# Fitting a nanobody to a bacterial antitoxin domain

A tyrosine on one of the target's helices meets two of the nanobody's loops at once, CDR2 and CDR3. The target is a bacterial antitoxin Xre/MbcA/ParS-like toxin-binding domain-containing protein.

Target sequence: MSALLTEAQRVHDARHLSDRLIAEATGAAPSTARDWLAGRSVPTGSRADRLIELVEITDRLARVMDPEYIPIWLSRPLEVLDDDKPIERLAQGDYRSVAQLIGEIEYGVT

Starting nanobody: QVQLVESGGGLVQAGGSLRLSCAASERISSFLATGWFRQAPGKEREFVAAILLDGVIIDYADSVKGRFTISRDNNKNTISLQMNSLKPEDTAVYYCAADRRLLDHRRPESYDHWGQGTQVTVSS

Predicted complex (target, then binder):
Amino acid sequence: MSALLTEAQRVHDARHLSDRLIAEATGAAPSTARDWLAGRSVPTGSRADRLIELVEITDRLARVMDPEYIPIWLSRPLEVLDDDKPIERLAQGDYRSVAQLIGEIEYGVT
Amino acid sequence: QVQLVESGGGLVQAGGSLRLSCAASERISSFLATGWFRQAPGKEREFVAAILLDGVIIDYADSVKGRFTISRDNNKNTISLQMNSLKPEDTAVYYCAADRRLLDHRRPESYDHWGQGTQVTVSS
Repeated sequence: MSALLTEAQRVHDARHLSDRLIAEATGAAPSTARDWLAGRSVPTGSRADRLIELVEITDRLARVMDPEYIPIWLSRPLEVLDDDKPIERLAQGDYRSVAQLIGEIEYGVT
Repeated sequence: QVQLVESGGGLVQAGGSLRLSCAASERISSFLATGWFRQAPGKEREFVAAILLDGVIIDYADSVKGRFTISRDNNKNTISLQMNSLKPEDTAVYYCAADRRLLDHRRPESYDHWGQGTQVTVSS
């Protein structure tokens, strides 16, 4: 099994993200995300990039919140993101704005 | 440093009501966890109620569920606890707490910022 598929399974199992949320973050259909989780296919191109970014974001979130809250935080419109959801920003490739928010939680102030 | 200041404590007869307020020196939306704890004489500080993820999740200790209501007002930068149907066993010092992270919200050790406390005494 590829390292990327192992990471997708970890995001699902340890970070509590559903196949639907993984699909949303990567721009894939839910059936495609289920195929990844079952090892039937491997994400490539931009979908692989979005999955890598999702892994990194969820790893950082796990340092600042109980992992069961990670999918809720990702799905909530935030005023600081102009009422966009973090998961929508990740789907757009806007990793940086989401990472910046996590940094503010990790280090406080601003 | 973040400052939290509680108010609204006092003496009330059993069955009565009190409303506690906690004023914060920073935007309370900056904290993923905000809540109330209490400590009776000779006991450890215990969880009462919390607001998590800027209002998405609200959690209560079983002993206060249905009687207490936690709320927050981001415009006034306050966290409040409406306490109804008070019992003598609710007698304690009540502390406001906040944390930028969302760790185990029922544990006092998970919160970096605390108020000085306000005394609530419920007489029979």

Every structure and binding effect described here is computed rather than measured. Numbering runs sequentially along each chain, without an antibody scheme.

That tyrosine is Y69, and the site around it includes the target's V64 to D66 stretch, I72, R76 and a helical patch from I105 to V109. All substitutions are in the binder. Each mutant is built on and compared with the reference, meaning the best design so far.

## CDR2 and CDR3 around target Y69

The first mutant combines L to Y at position 53 with R to E at position 101. L53, in CDR2, rests against target Y69 and I72, and R101, in CDR3, against target V64. With both in place, predicted binding falls sharply. The mutant has no reliable modelled placement. A crowded ring or an acid beside a hydrophobic surface could each be responsible.

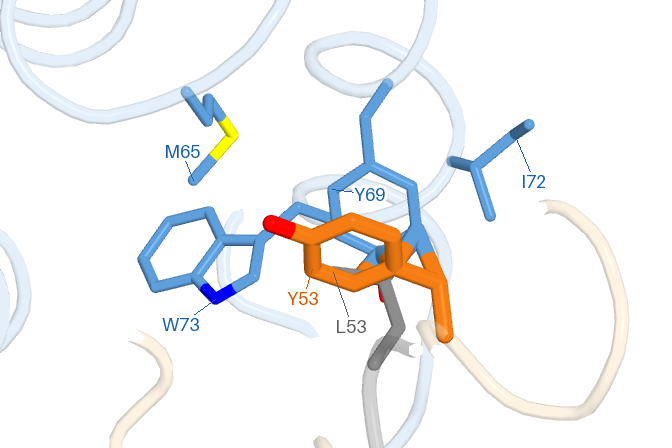
L to Y at position 53 near target M65, Y69, I72 and W73, with the old side chain gray, the new one orange and target residues blue. Each close-up shows one of several predicted models, with close polar atoms joined by dashes; the text goes by what most predictions agree on, which may be fewer bonds.

Next come V to I at position 56 and R to K at position 100, where the old residues touch target R76 and G108, respectively. The binder bearing them is predicted to stick less well than the reference. Its position on the target is uncertain, so contacts cannot explain the cost of these conservative changes.

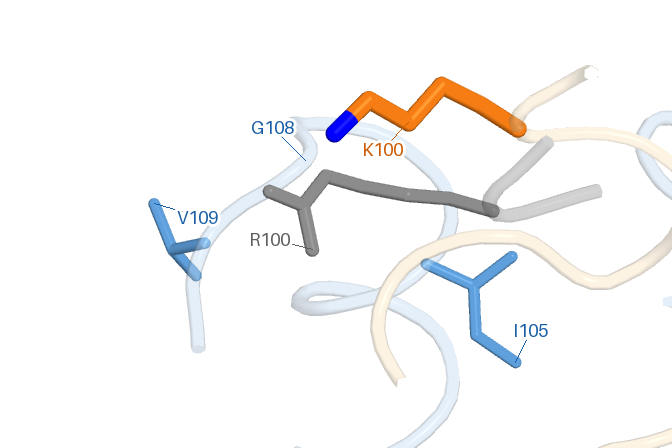
R to K at position 100, with target I105, G108 and V109.

L to R at position 102 replaces a leucine that nestles against target M65 and Y69 and makes backbone-to-backbone hydrogen bonds with target V64 and D66. The computed effect on binding is strongly unfavorable. No dependable bound arrangement emerges, probably because a long, charged side chain fits poorly in this nonpolar spot.

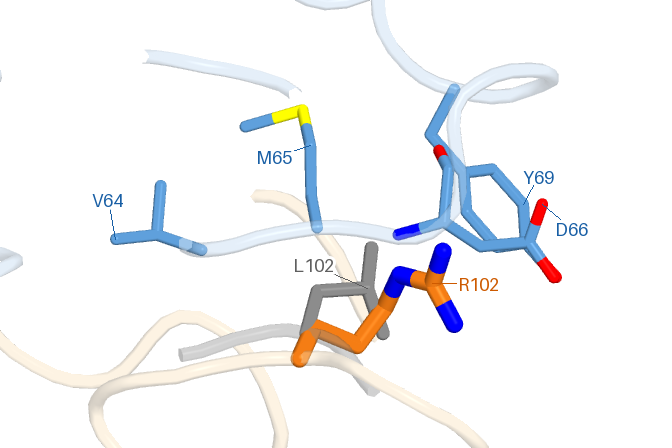
L to R at position 102, laid onto the reference pose, with target V64, M65, D66 and Y69.

L to I at position 52 alters a residue that only grazes target Y69. The substitution compromises predicted affinity and leaves the binding geometry unresolved. So light a contact explains little, though branching nearer the backbone may disturb the shape of CDR2.

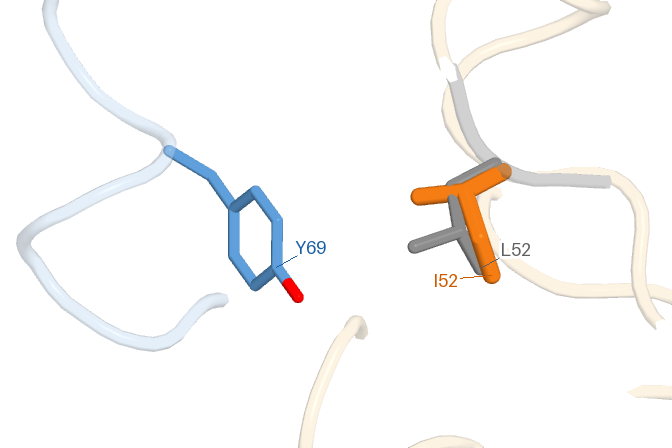
L to I at position 52, with target Y69.

## Target V64 and the neighboring surfaces

R to I at position 101 comes with D to R at position 112. R101 leans on target V64, while D112 has no lasting target contact. This mutant is a better predicted binder than the reference and replaces it. I101 keeps the V64 contact, R112 makes no steady contact, and binder L103 now meets target V64, M65 and D66. Isoleucine plausibly suits the valine better, but this pair does not separate the two effects.

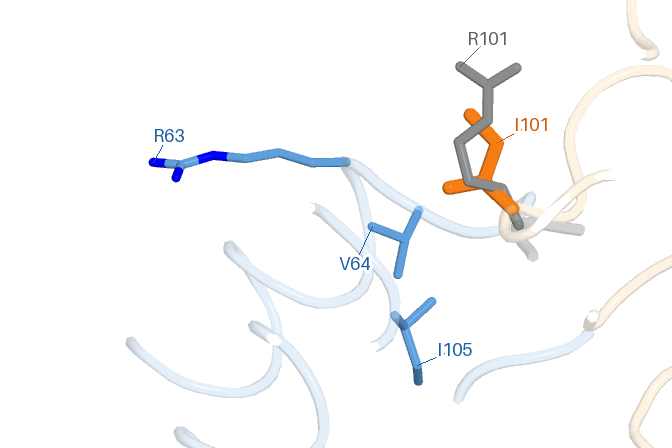
R to I at position 101, with target R63, V64 and I105.

The next mutant has L to R at position 53 and L to Q at position 103. L53 touches target Y69 and I72, and L103 lies along target V64 to D66. With these substitutions, computed binding drops steeply. There is no trustworthy pose to inspect, though losing hydrophobic packing at either position is a reasonable guess.

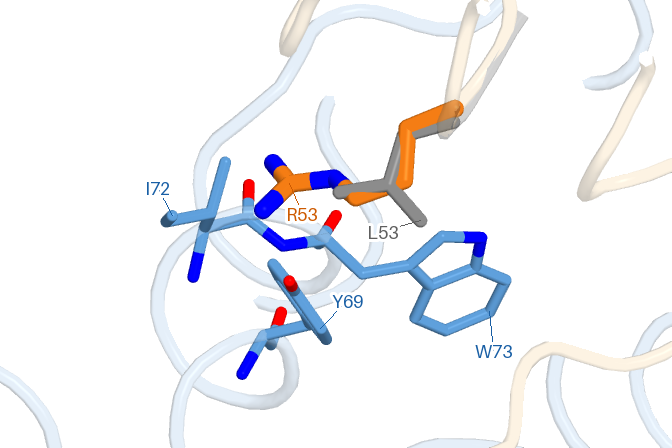
L to R at position 53, laid onto the reference pose, with target Y69, I72 and W73.

The same two leucines can instead change by L to F at position 53 and L to V at position 103. This binder is expected to hold the target far more weakly than the reference, and it too cannot be placed reliably. Both replacements are hydrophobic, which suggests that size or shape matters at one position or both.

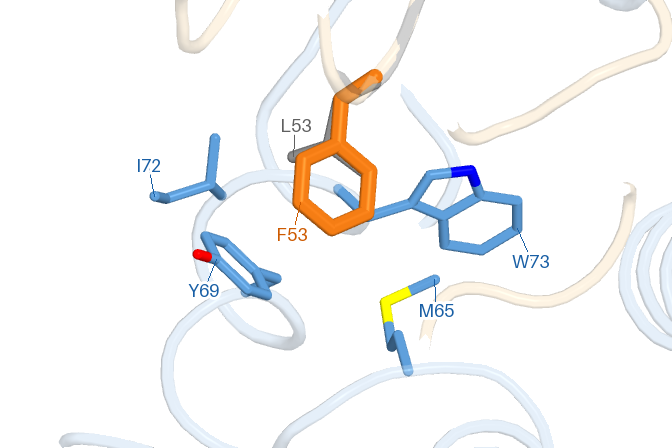
L to F at position 53, laid onto the reference pose, with target M65, Y69, I72 and W73.

Now take I to T at position 28 with L to R at position 103. I28, in CDR1, has no consistent target partner, and L103 still lies along target V64 to D66. The predicted effect on binding is favorable, and both are carried forward. R103 forms a salt bridge with target D66 and hydrogen bonds to the backbone of target A62 and R63. Arginine suits a helix end, where exposed carbonyls can accept its hydrogen bonds. That is the likelier explanation, although T28, still without a steady contact, may contribute.

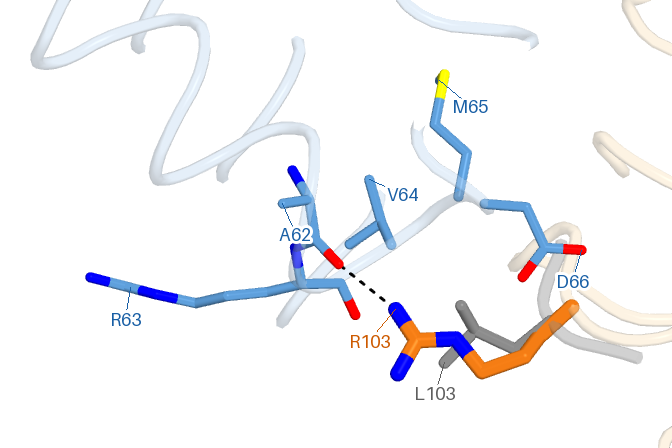
L to R at position 103, with target A62, R63, V64, M65 and D66.

## CDR3 and the target's C-terminal helix

D to S at position 99 changes a CDR3 residue that does not steadily touch the target. The substitution boosts predicted affinity and joins the reference. S99 has no steady contact either, but binder R100 gains a hydrogen bond to the backbone of target G108, and binder I101 now reaches target V109. The effect looks indirect, perhaps through the loop settling differently without the aspartate.

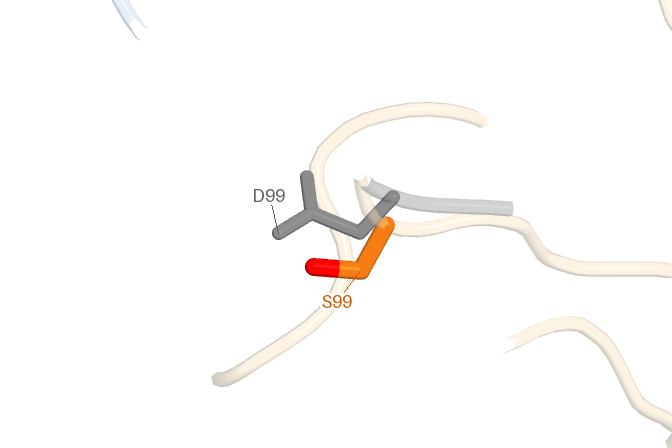
D to S at position 99, with no target residue close enough to draw.

I to D at position 101 replaces the side chain that spans target V64 and V109. This mutant is modelled as a much worse binder than the reference. D101 retains only the V64 contact. A short carboxylate probably pays to shed water beside these valines and gets little back.

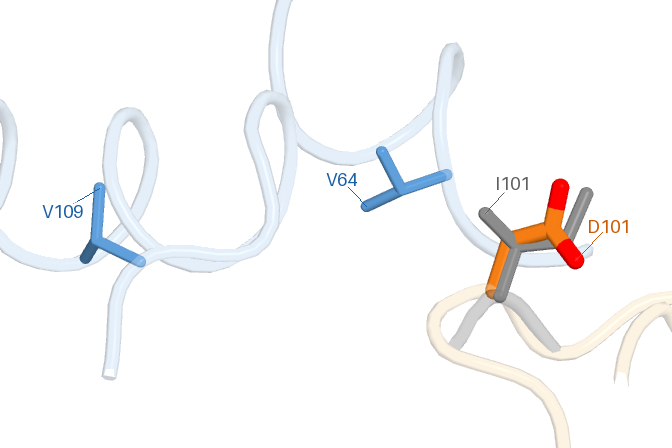
I to D at position 101, with target V64 and V109.

I to R at position 101 puts the starting residue back beside those same valines. With arginine in place, predicted binding falls. R101 touches target V64 but not V109, and binder R100 loses its hydrogen bond to target G108, although binder L32 picks up a contact with V64. This isolates isoleucine's advantage in the current background, likely a snugger nonpolar fit.

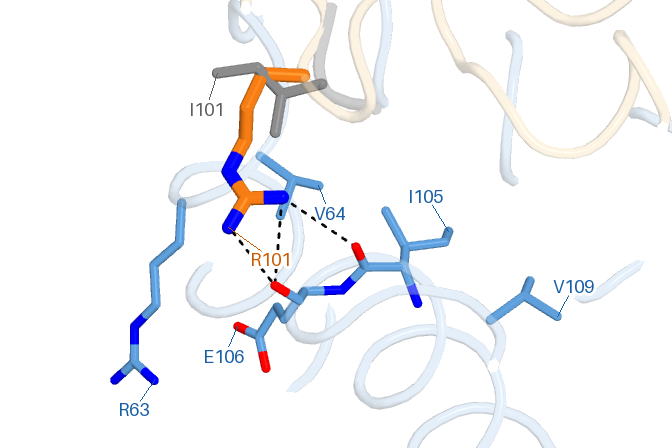
I to R at position 101, with target R63, V64, I105, E106 and V109.

## The target's M65 and D66 loop and the flanks of the site

V to D at position 56 is paired with L to M at position 102. V56 touches target R76, while L102 sits against target M65 and Y69. The resulting binder is predicted to stick far less well than the reference. Yet D56 adds a salt bridge to R76, M102 keeps the leucine's contacts, and binder R103 gains packing along target R63 to M65. Binder L53 does lose target Y69, which may matter, but the contacts do not clearly account for so large a drop.

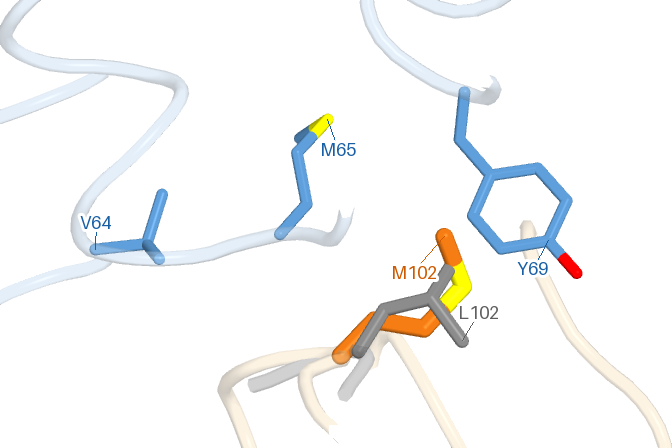
L to M at position 102, with target V64, M65 and Y69.

L to F at position 32 and L to Q at position 102 alter CDR1's contact with target I105 and CDR3's with target M65 and Y69. The computed verdict on binding is strongly unfavorable, with no settled pose. Extra bulk at 32, polarity at 102, or both could be the cause.

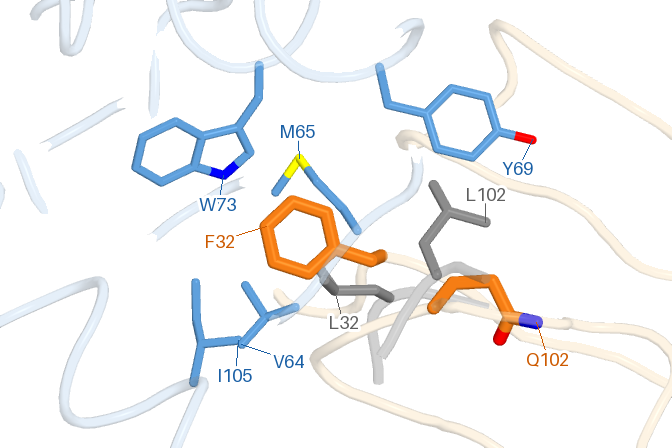
L to Q at position 102 and L to F at position 32, with target V64, M65, Y69, W73 and I105.

I to V at position 101 and L to I at position 102 reshape the pair covering target V64, V109, M65 and Y69. Together they reduce predicted affinity. I102 keeps the leucine's partners and backbone hydrogen bonds, but V101 no longer reaches V109. The shorter side chain is a plausible cause, though altered branching at 102 could also count.

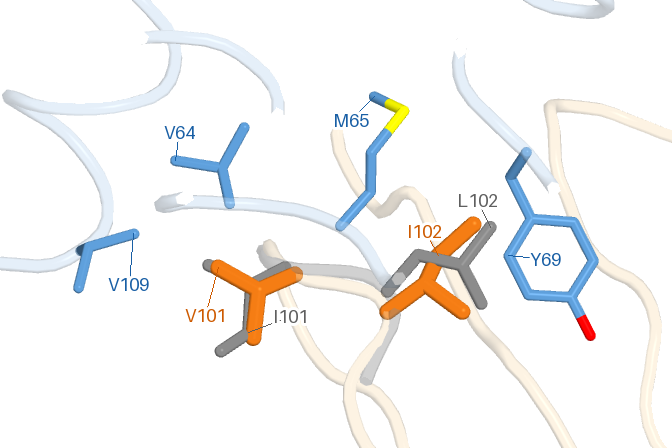
L to I at position 102 and I to V at position 101, with target V64, M65, Y69 and V109.

L to Y at position 32 comes with D to L at position 104. L32 touches target I105, and D104 has a backbone hydrogen bond to target D66, despite their like charges. The mutant is a far worse predicted binder than the reference, and its placement is unclear. Any relief of repulsion seems outweighed, perhaps by the larger ring or a changed CDR3 shape.

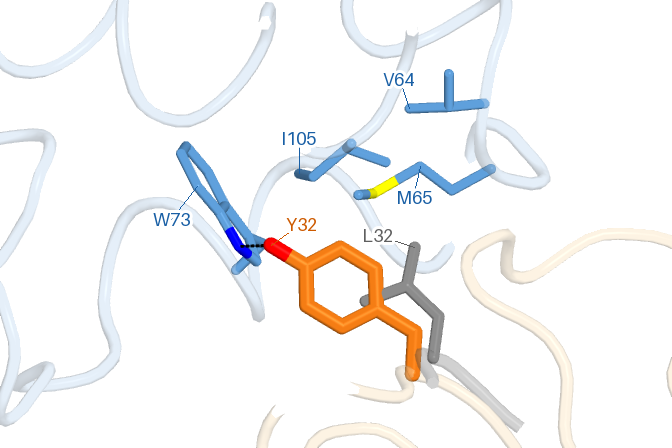
L to Y at position 32, with target V64, M65, W73 and I105.

Another mutant takes R to I at position 100 and R to Q at position 103. R100 hydrogen bonds to the target backbone at G108, and R103 does so at A62 and R63 while pairing with target D66. With both replaced, predicted binding falls sharply. I100 touches G108 and V109 without the hydrogen bond. Q103 keeps the R63 bond and meets target V64 and M65, but loses the A62 bond and the salt bridge. Binder L32 also leaves target I105. The new packing apparently cannot make up for these losses.

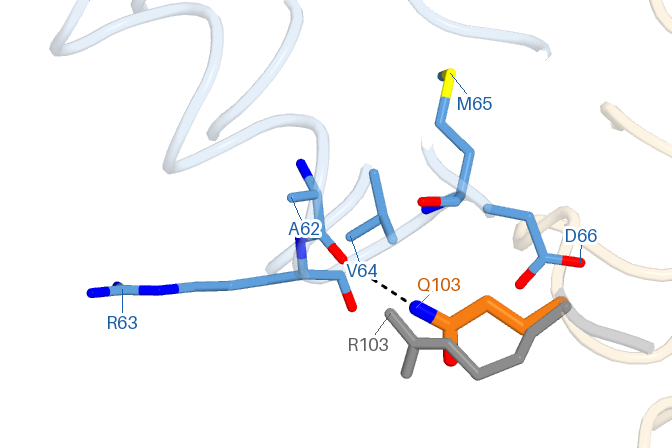
R to Q at position 103, with target A62, R63, V64, M65 and D66.

## The whole interface

The best design carries I to T at position 28, D to S at 99, R to I at 101, L to R at 103 and D to R at 112. It is predicted to bind far better than the start, with a confidently modelled interface.

Final nanobody: QVQLVESGGGLVQAGGSLRLSCAASERTSSFLATGWFRQAPGKEREFVAAILLDGVIIDYADSVKGRFTISRDNNKNTISLQMNSLKPEDTAVYYCAASRILRDHRRPESYRHWGQGTQVTVSS

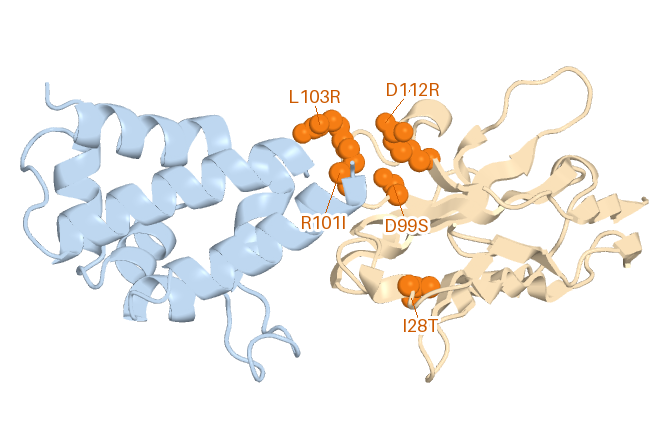
The final complex, with the target pale blue, the binder pale orange and side chains that differ from the start as orange spheres.

The predictions favor a CDR3 with an aliphatic center flanked by arginines. Binder I101 spans target V64 and V109, and L102 fits against target M65 and Y69 while pairing with the target backbone. R100 bonds to target G108, and R103 engages the target's A62 and R63 backbone and D66. Serine is preferred to aspartate at 99, apparently as support for this loop.

Around that center, the predictions favor keeping binder L52, L53 and I57 on target Y69, V56 on target R76, L32 on target I105 and D104 beside target D66. Most of that evidence comes from paired substitutions, and I57 is untested. The clearest things to avoid are charged side chains at 101 and arginine at 102. Aromatic rings at 32 or 53 are also suspect, and even a leucine-to-isoleucine swap at 52 costs predicted affinity.